The target is a BTB/POZ domain-containing protein from Ditylenchus destructor, possibly a single domain of it.

Target sequence: MSVNNPTPNSEWIRLNVGGKVFQTRKDTLSRYPDTFLDRLVNGGLPSDKDESGAYLIDADPEHFRTILNYLRRGSVTLDASKVILGDLLREADFFNIEPLVDEILPRTASGMWQLANGWRGR

Starting nanobody, numbered sequentially along the chain: QVQLQESGGGLVQAGGSLRLSCTVSGRLSWNYTLGWFRQAAGKGREFVAAMRWTGSRTYHTDSVKGRFTISKDSAKNTMYLQMNSLKPEDTAVYYCAHGEGLIYAFDESEYTNWGQGTQVTVSS

Predicted complex (target, then binder):
């Protein structure tokens, strides 16, 4: 008999992000508390679903794979030649993934801050 | 449409305290940023403090750190600015502002909705 058989409890969740469908485990979406995705799958937010039952999310599908991989692995490779960091930053902020925001922000803050405030280039 | 209403301004002596309130209503997204800005007579509007409504992130401008504290009451949809050890230089109209993101919360262009302001006057 199996006395201590760990059964995966995390269901698979479909997400329709700006028209593109992604699929992952509920546990992945709940890795960090109080993110949009954590609250969505744990009943803390009103939710709409498409005809197939996927959660409808009005967000940028272009960067969502990166967001999702961060939730999967707790890290991400940030290469400005392959990812528009400003756009990724706004998506991470939308989803309230604070550790990802903290990782991206220093790579963009001084440059954007300098342009916005006119420091050091005047 | 998002509406903001400030209250709690007034006249106070230097060294005194005031607490400002900002009540938010209307069509709010799942998360947003609220900020406090101030504008002294003859000067531009400047950032004071901000908070992300969901989460733990706050900012304060350097000149108010340790004196001003931003907080909220989620049940009342109200943000507060506790202002202690007030100085004449803190005299200004204080504005509450609403925006969708926290990124560069010190930048007024990131905020799309504004209250009408409340006057704080700190006498010598």
């Amino acid at each position: 008999m199996s006395v201590n058989n760990p059964t995966p409890n995390s269901e698979w969740i479909r997400l329709n992000v700006g028209g593109k469908v992604f699929q992952t485990r509920k546990d992945t979406l709940s890795r960090y508390p109080d993110t949009f995705l954590d609250r969505l799958v744990n009943g803390g937010l009103p939710s709409d679903k498409d005809e197939s039952g996927a959660y409808l999310i009005d967000a940028d599908p272009e960067h969502f794979r990166t967001i999702l991989n961060y939730l999967r692995r707790g890290s991400v490779t940030l290469d400005a030649s392959k990812v528009i960091l400003g756009d990724l930053l706004r998506e991470a902020d939308f989803f309230n993934i604070e550790p990802l925001v903290d990782e991206i922000l220093p790579r963009t803050a001084s440059g954007m801050w300098q342009l916005a405030n006119g420091w050091r280039g005047r | 449409q998002v509406q903001l209403q400030e209250s709690g301004g007034g006249l106070v002596q230097a060294g005194g305290s005031l607490r400002l309130s900002c009540t938010v209503s209307g069509r709010l997204s799942w998360n947003y940023t609220l900020g406090w800005f101030r504008q002294a007579a003859g000067k531009g509007r400047e950032f004071v403090a901000a908070m992300r409504w969901t989460g733990s992130r706050t900012y304060h401008t350097d000149s108010v750190k340790g004196r001003f504290t931003i907080s909220k009451d989620s049940a009342k949809n109200t943000m507060y600015l506790q202002m202690n050890s007030l100085k004449p230089e803190d005299t200004a109209v204080y504005y509450c502002a609403h925006g969708e993101g926290l990124i560069y919360a010190f930048d007024e262009s990131e905020y799309t909705n504004w209250g009408q302001g409340t006057q704080v006057t700190v006498s010598s």

All structures and binding effects here come from computation, not from experiment.

## Mutant 1: CDR2 and position 104

With G55L, S56I, R57N and Y104P together, predicted affinity fell sharply, and no reliable pose emerged. The binder's Arg57 had formed a salt bridge with target Asp102, which neutral asparagine cannot do. Leucine and proline may also have restricted the loops, but no single substitution could be blamed.

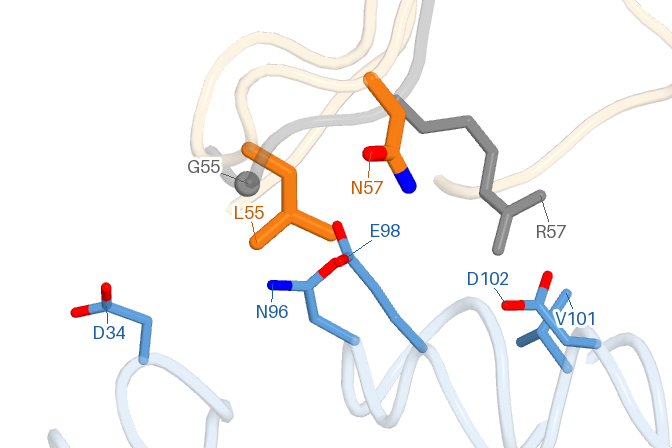
R57N and G55L overlaid on the earlier pose near target Asn96, Glu98 and Asp102, with old side chains gray, new ones orange and target residues blue. The close-ups each come from a single predicted structure, whose polar contacts are dashed; a bond that most other predictions lack is treated as absent in the text.

## Mutant 2: position 56

S56R, in CDR2, ranked about level with the starting design. Like serine, arginine only grazed target Glu98, forming no salt bridge despite its opposite charge. The pose shifted, and the binder's Phe106 lost its packing against target Trp113.

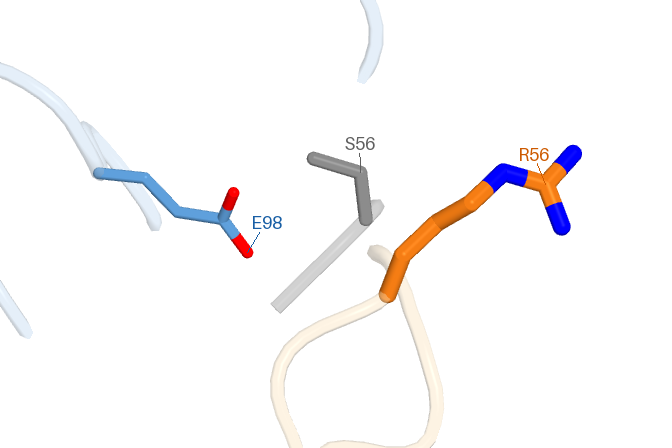
S56R beside target Glu98.

## Mutant 3: position 56

S56G left predicted affinity essentially unchanged. Glycine gave up serine's faint contact with target Glu98, suggesting that this side chain contributed little in the starting pose.

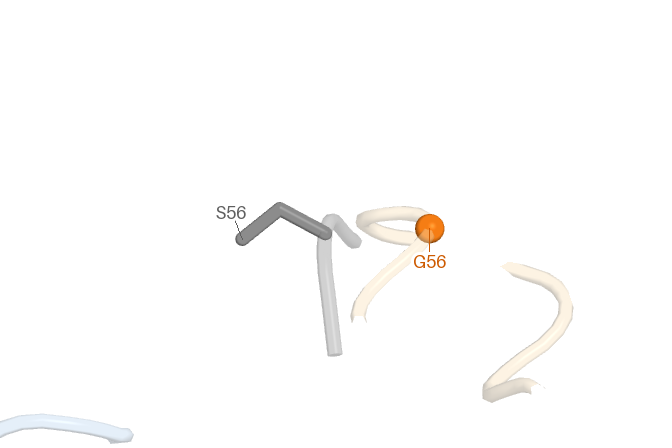
S56G, with the old binder overlaid on the new pose and no target residue close enough to draw.

## Mutant 4: position 56

S56H also made no appreciable difference to the ranking. Histidine hydrogen-bonded through its backbone to target Glu98, but that was not enough to displace the starting design.

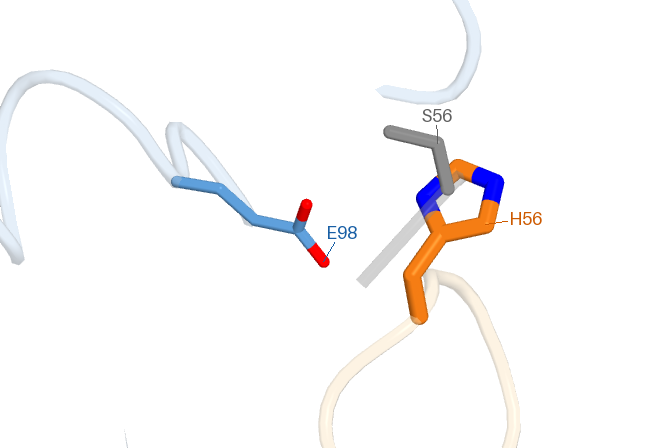
S56H beside target Glu98.

## Mutant 5: position 54

T54V, in CDR2, was predicted to boost binding and became the best design so far. Valine replaced threonine's hydroxyl with a methyl group, yet both only brushed target Asp34, Arg39 and Asn96. The contacts did not explain the gain, though a nonpolar group may be easier to shield from water here.

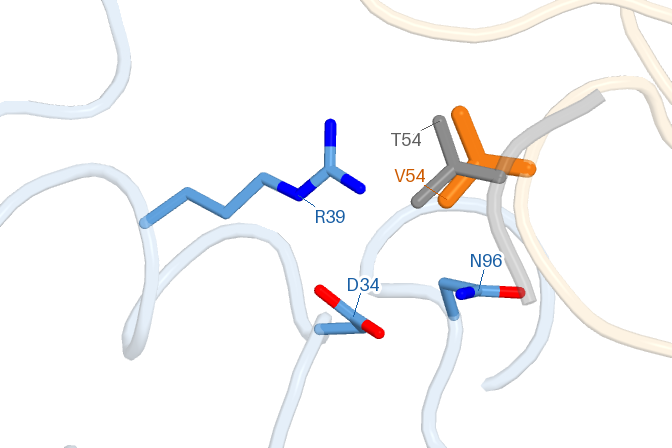
T54V near target Asp34, Arg39 and Asn96.

## Mutant 6: position 101

Adding G101F in CDR3 kept predicted affinity about where it was. Glycine had scarcely reached target Asp93, whereas phenylalanine lay against Arg90 and Asp93. An aromatic ring may gain little from these charged neighbours, and it was not kept.

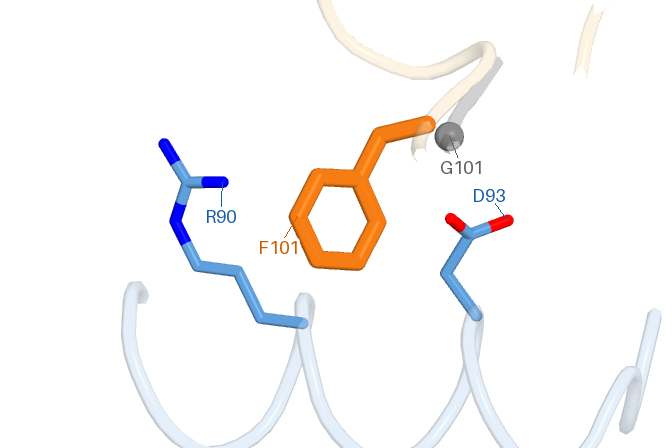
G101F beside target Arg90 and Asp93.

## Mutant 7: position 103

I103V, in CDR3, ranked alongside the best design so far and was not adopted. Valine retained isoleucine's contact with target Leu89, added packing on Asp93 and made a backbone hydrogen bond to Gln114. Elsewhere, binder Tyr59 met target Arg120 and Gly121, but binder Lys65 also approached Arg120, and these like charges may have offset the gains.

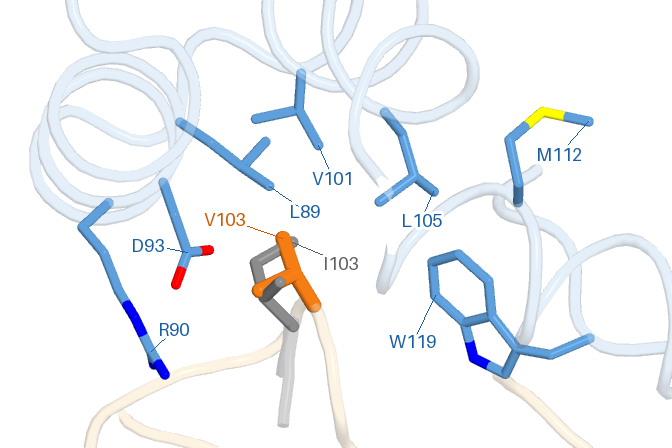
I103V among target Leu89, Asp93, Val101 and Leu105.

## Mutant 8: across CDR3

Predicted affinity rose with L102F, I103V, F106Y and E110D, and all four were carried forward. In a shifted pose, the binder's Phe102 kept leucine's backbone hydrogen bond to target Asp93 and added packing on Trp119 and Gly121. Val103 nestled against target Leu89, Asp93 and Val101, with backbone bonds to Asp93 and Gln114.

Where binder Phe106 had only skimmed target Arg120, tyrosine rested against Trp113, Gln114 and Trp119 and hydrogen-bonded to Gln114. Binder Asp110 preserved the salt bridge to target Arg90, and binder Val54 gained a backbone bond to target Asn96. Since I103V alone had been neutral, the gain probably needed other members of the set, though none was isolated.

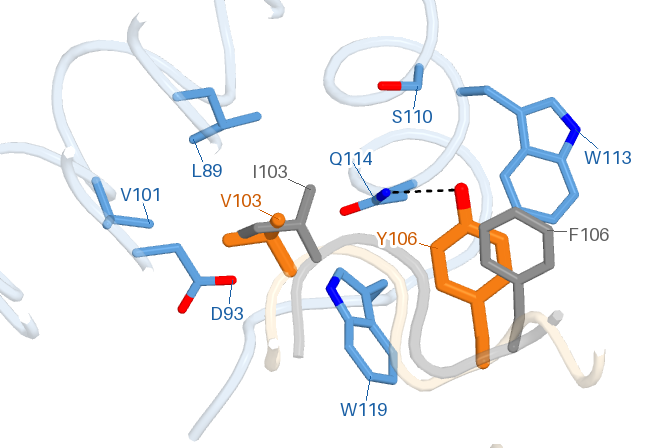
I103V and F106Y near target Leu89, Asp93, Val101, Trp113, Gln114 and Trp119.

## Mutant 9: position 102

F102D made the nanobody far less likely to bind, by the model. It removed the backbone bond to target Asp93 and the packing on Trp119 and Gly121, and put a negative charge close to Asp93. Repulsion probably added to those losses, which new contacts from binder Trp30 and Arg57 did not make up for.

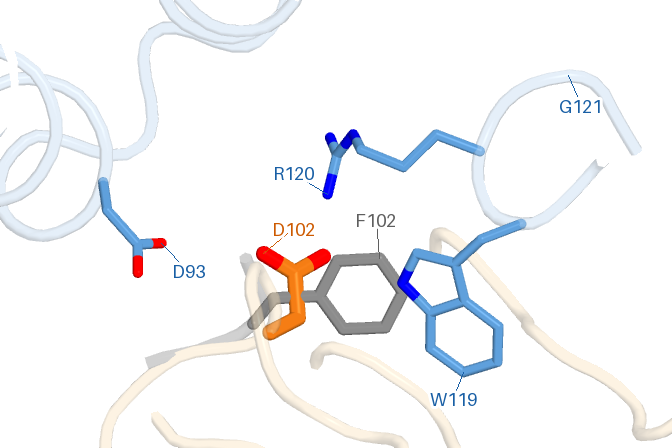
F102D near target Asp93, Trp119 and Gly121.

## Mutant 10: position 30

W30Q, in CDR1, ranked higher and became the best design so far. Tryptophan had lain across target Thr35, Phe36, Arg39, Leu45 and Asn96. Glutamine packed on target Phe36 and Ile57 and hydrogen-bonded to the backbone of Leu56 and Asp58, suggesting that its amide suited this strand and the adjoining loop.

The pose shifted, bringing binder Asn31 against target Phe36 and Phe94, with a hydrogen bond to the Phe94 backbone. The gain came despite binder Ser56 losing a backbone bond to target Glu98, Arg57 its salt bridge to Asp102, and Phe102 its packing on Trp119.

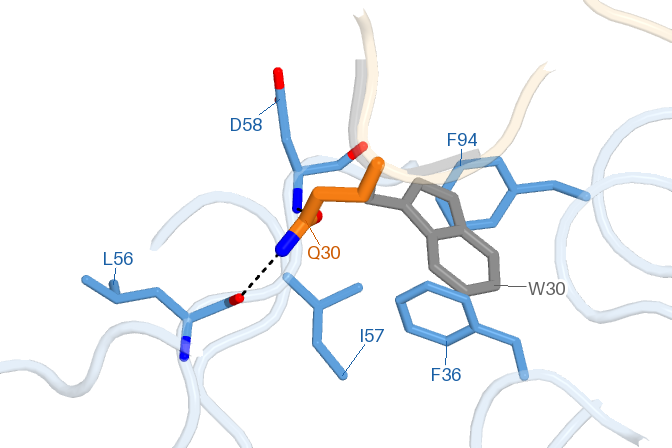
W30Q near target Phe36, Leu56, Ile57 and Asp58, with the old binder overlaid on the new pose.

## Mutant 11: position 59

Y59W, in CDR2, was predicted to diminish binding greatly. Tyrosine had rested against target Trp119, while tryptophan made no lasting contact with the target. The larger ring system may not have fitted the same arrangement.

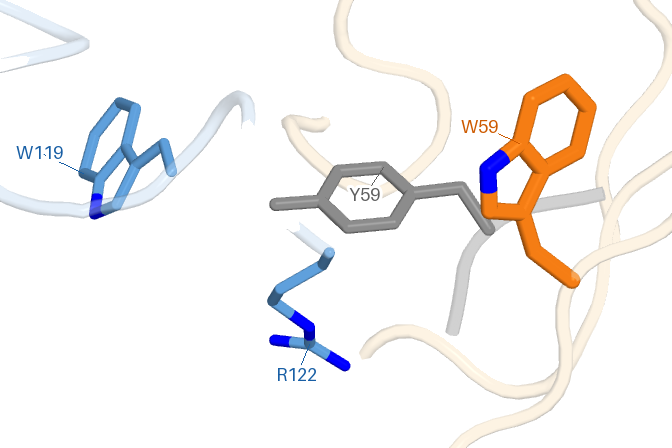
Y59W near target Trp119 and Arg122.

## Mutant 12: position 52

R52Y, also in CDR2, ranked far worse and yielded no dependable pose. Arginine had formed a salt bridge with target Asp93 and hydrogen bonds to the Asp93 backbone and Asn96. Tyrosine lacks both the positive charge and the spread of hydrogen-bond donors, which probably explains the drop.

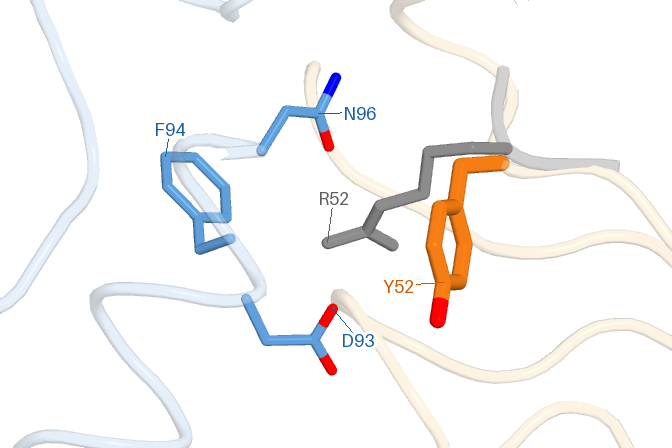
R52Y overlaid on the earlier pose near target Asp93, Phe94 and Asn96.

## Mutant 13: position 30

Predicted affinity fell steeply with Q30K. Lysine still touched target Phe36 and formed a salt bridge with Asp48, but lost glutamine's packing on Ile57 and its bonds to the Leu56 and Asp58 backbone. The new charge pair was apparently a poor trade for the amide's fit.

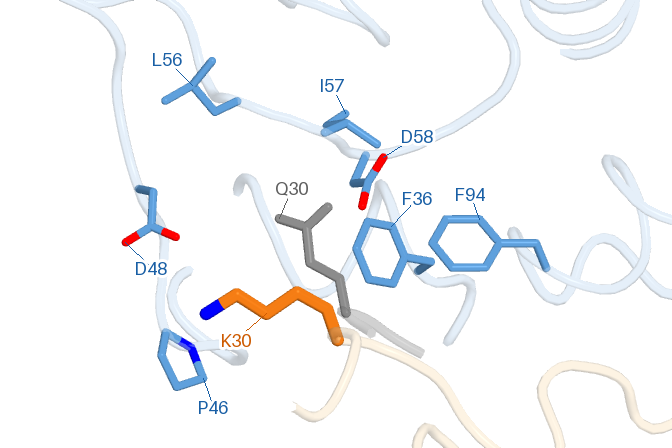
Q30K near target Phe36, Asp48, Leu56, Ile57 and Asp58.

## Mutant 14: CDR2 and position 103

The combination of G55S, R57E, Y59F and V103E ranked far lower, and the model could not place it with confidence. R57E reversed a charge that had paired with target Glu98. V103E introduced an acid where valine had packed against target Asp93, Val101 and Leu105. Either could have been costly, but their effects could not be separated from those of the other substitutions.

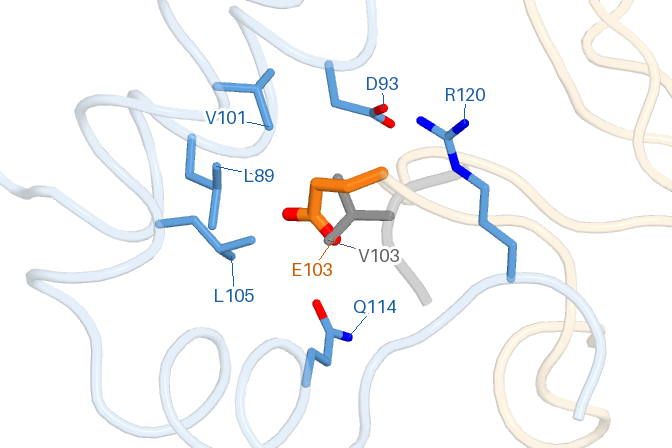
V103E near target Leu89, Asp93, Val101 and Leu105.

## Mutant 15: position 101

G101F, now tried on the design carrying Gln30, again left the ranking much the same. Phenylalanine once more covered target Arg90 and Asp93, where glycine made little contact, and binder Arg52 gained packing on Asp93. The extra contact brought no clear predicted benefit, so glycine stayed.

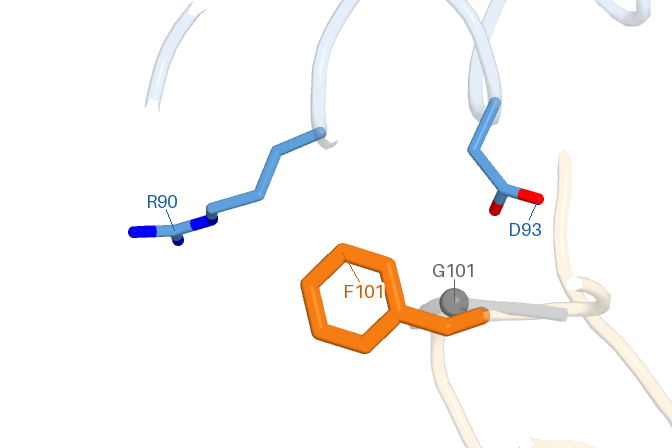
G101F beside target Arg90 and Asp93.

## Mutant 16: position 107

Predicted affinity held steady with D107L in CDR3. Neither aspartate nor leucine consistently touched the target, which probably explains why losing the charge mattered so little. It was not retained.

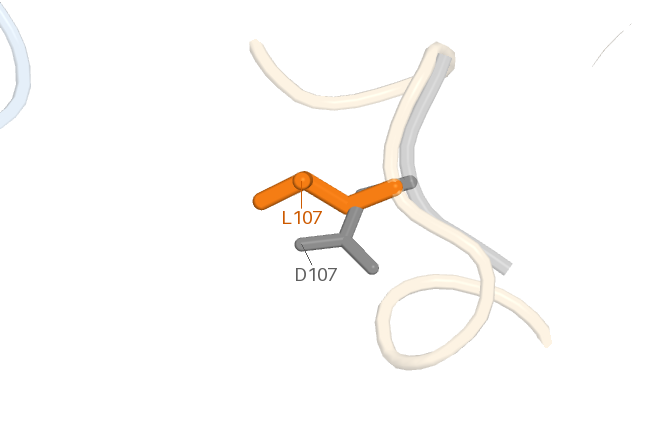
D107L, with no target residue close enough to draw.

## Mutant 17: CDR2 and position 102

Together, G55K, S56H, T58Q and F102H were predicted to diminish binding severely, leaving no trustworthy pose. The binder's Ser56 had by now been hydrogen-bonding to target Asp34, so the earlier tolerance of histidine may no longer have applied. Binder Gly55 had lain near target Asp34, Arg39 and Asn96, Thr58 had made no stable contact, and Phe102 had bonded through its backbone to Asp93. The cause remained unresolved.

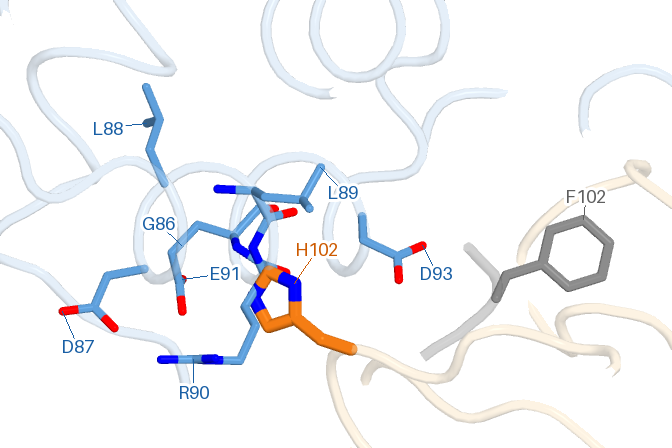
F102H overlaid on the earlier pose near target Leu89, Arg90 and Asp93.

## The resulting design

Mutant 10 was the best overall, carrying W30Q, T54V, L102F, I103V, F106Y and E110D. It ranked far higher than the start, and its interface was predicted with confidence.

Final sequence: QVQLQESGGGLVQAGGSLRLSCTVSGRLSQNYTLGWFRQAAGKGREFVAAMRWVGSRTYHTDSVKGRFTISKDSAKNTMYLQMNSLKPEDTAVYYCAHGEGFVYAYDESDYTNWGQGTQVTVSS

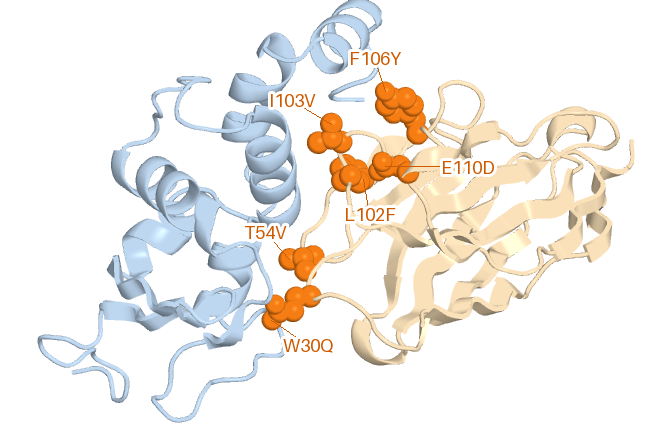
The final complex, with the target pale blue, the binder pale orange and side chains that differ from the start as orange spheres.

## What this target wants

The predictions favor an interface centred on target Asp93, held by arginine at binder position 52 and by the backbone of binder residues 102 and 103. Position 102 accepted leucine or phenylalanine. Position 103 accepted isoleucine or valine, the latter finally packing against target Val101 and Leu105.

Around target Phe36, the model preferred glutamine at binder position 30, bonding to the target backbone, and valine at 54, which ended up against target Phe36, Arg39 and Leu45. Binder Tyr59 was favored over tryptophan against target Trp119. Other modelled contacts were not tested singly in the final pose: binder Asn31 with target Phe94 and Asn96, Ser56 with Asp34, Arg57 with Glu98, Tyr104 with Ser110 and Gln114, and Tyr106 with Gln114.

The predictions argue against an acid at binder position 102, tyrosine at 52, lysine at 30 and tryptophan at 59. Every mutant that replaced Gly55 or Arg57 also ranked far worse, though always with other substitutions present. Phenylalanine at 101 and leucine at 107 offered no predicted advantage.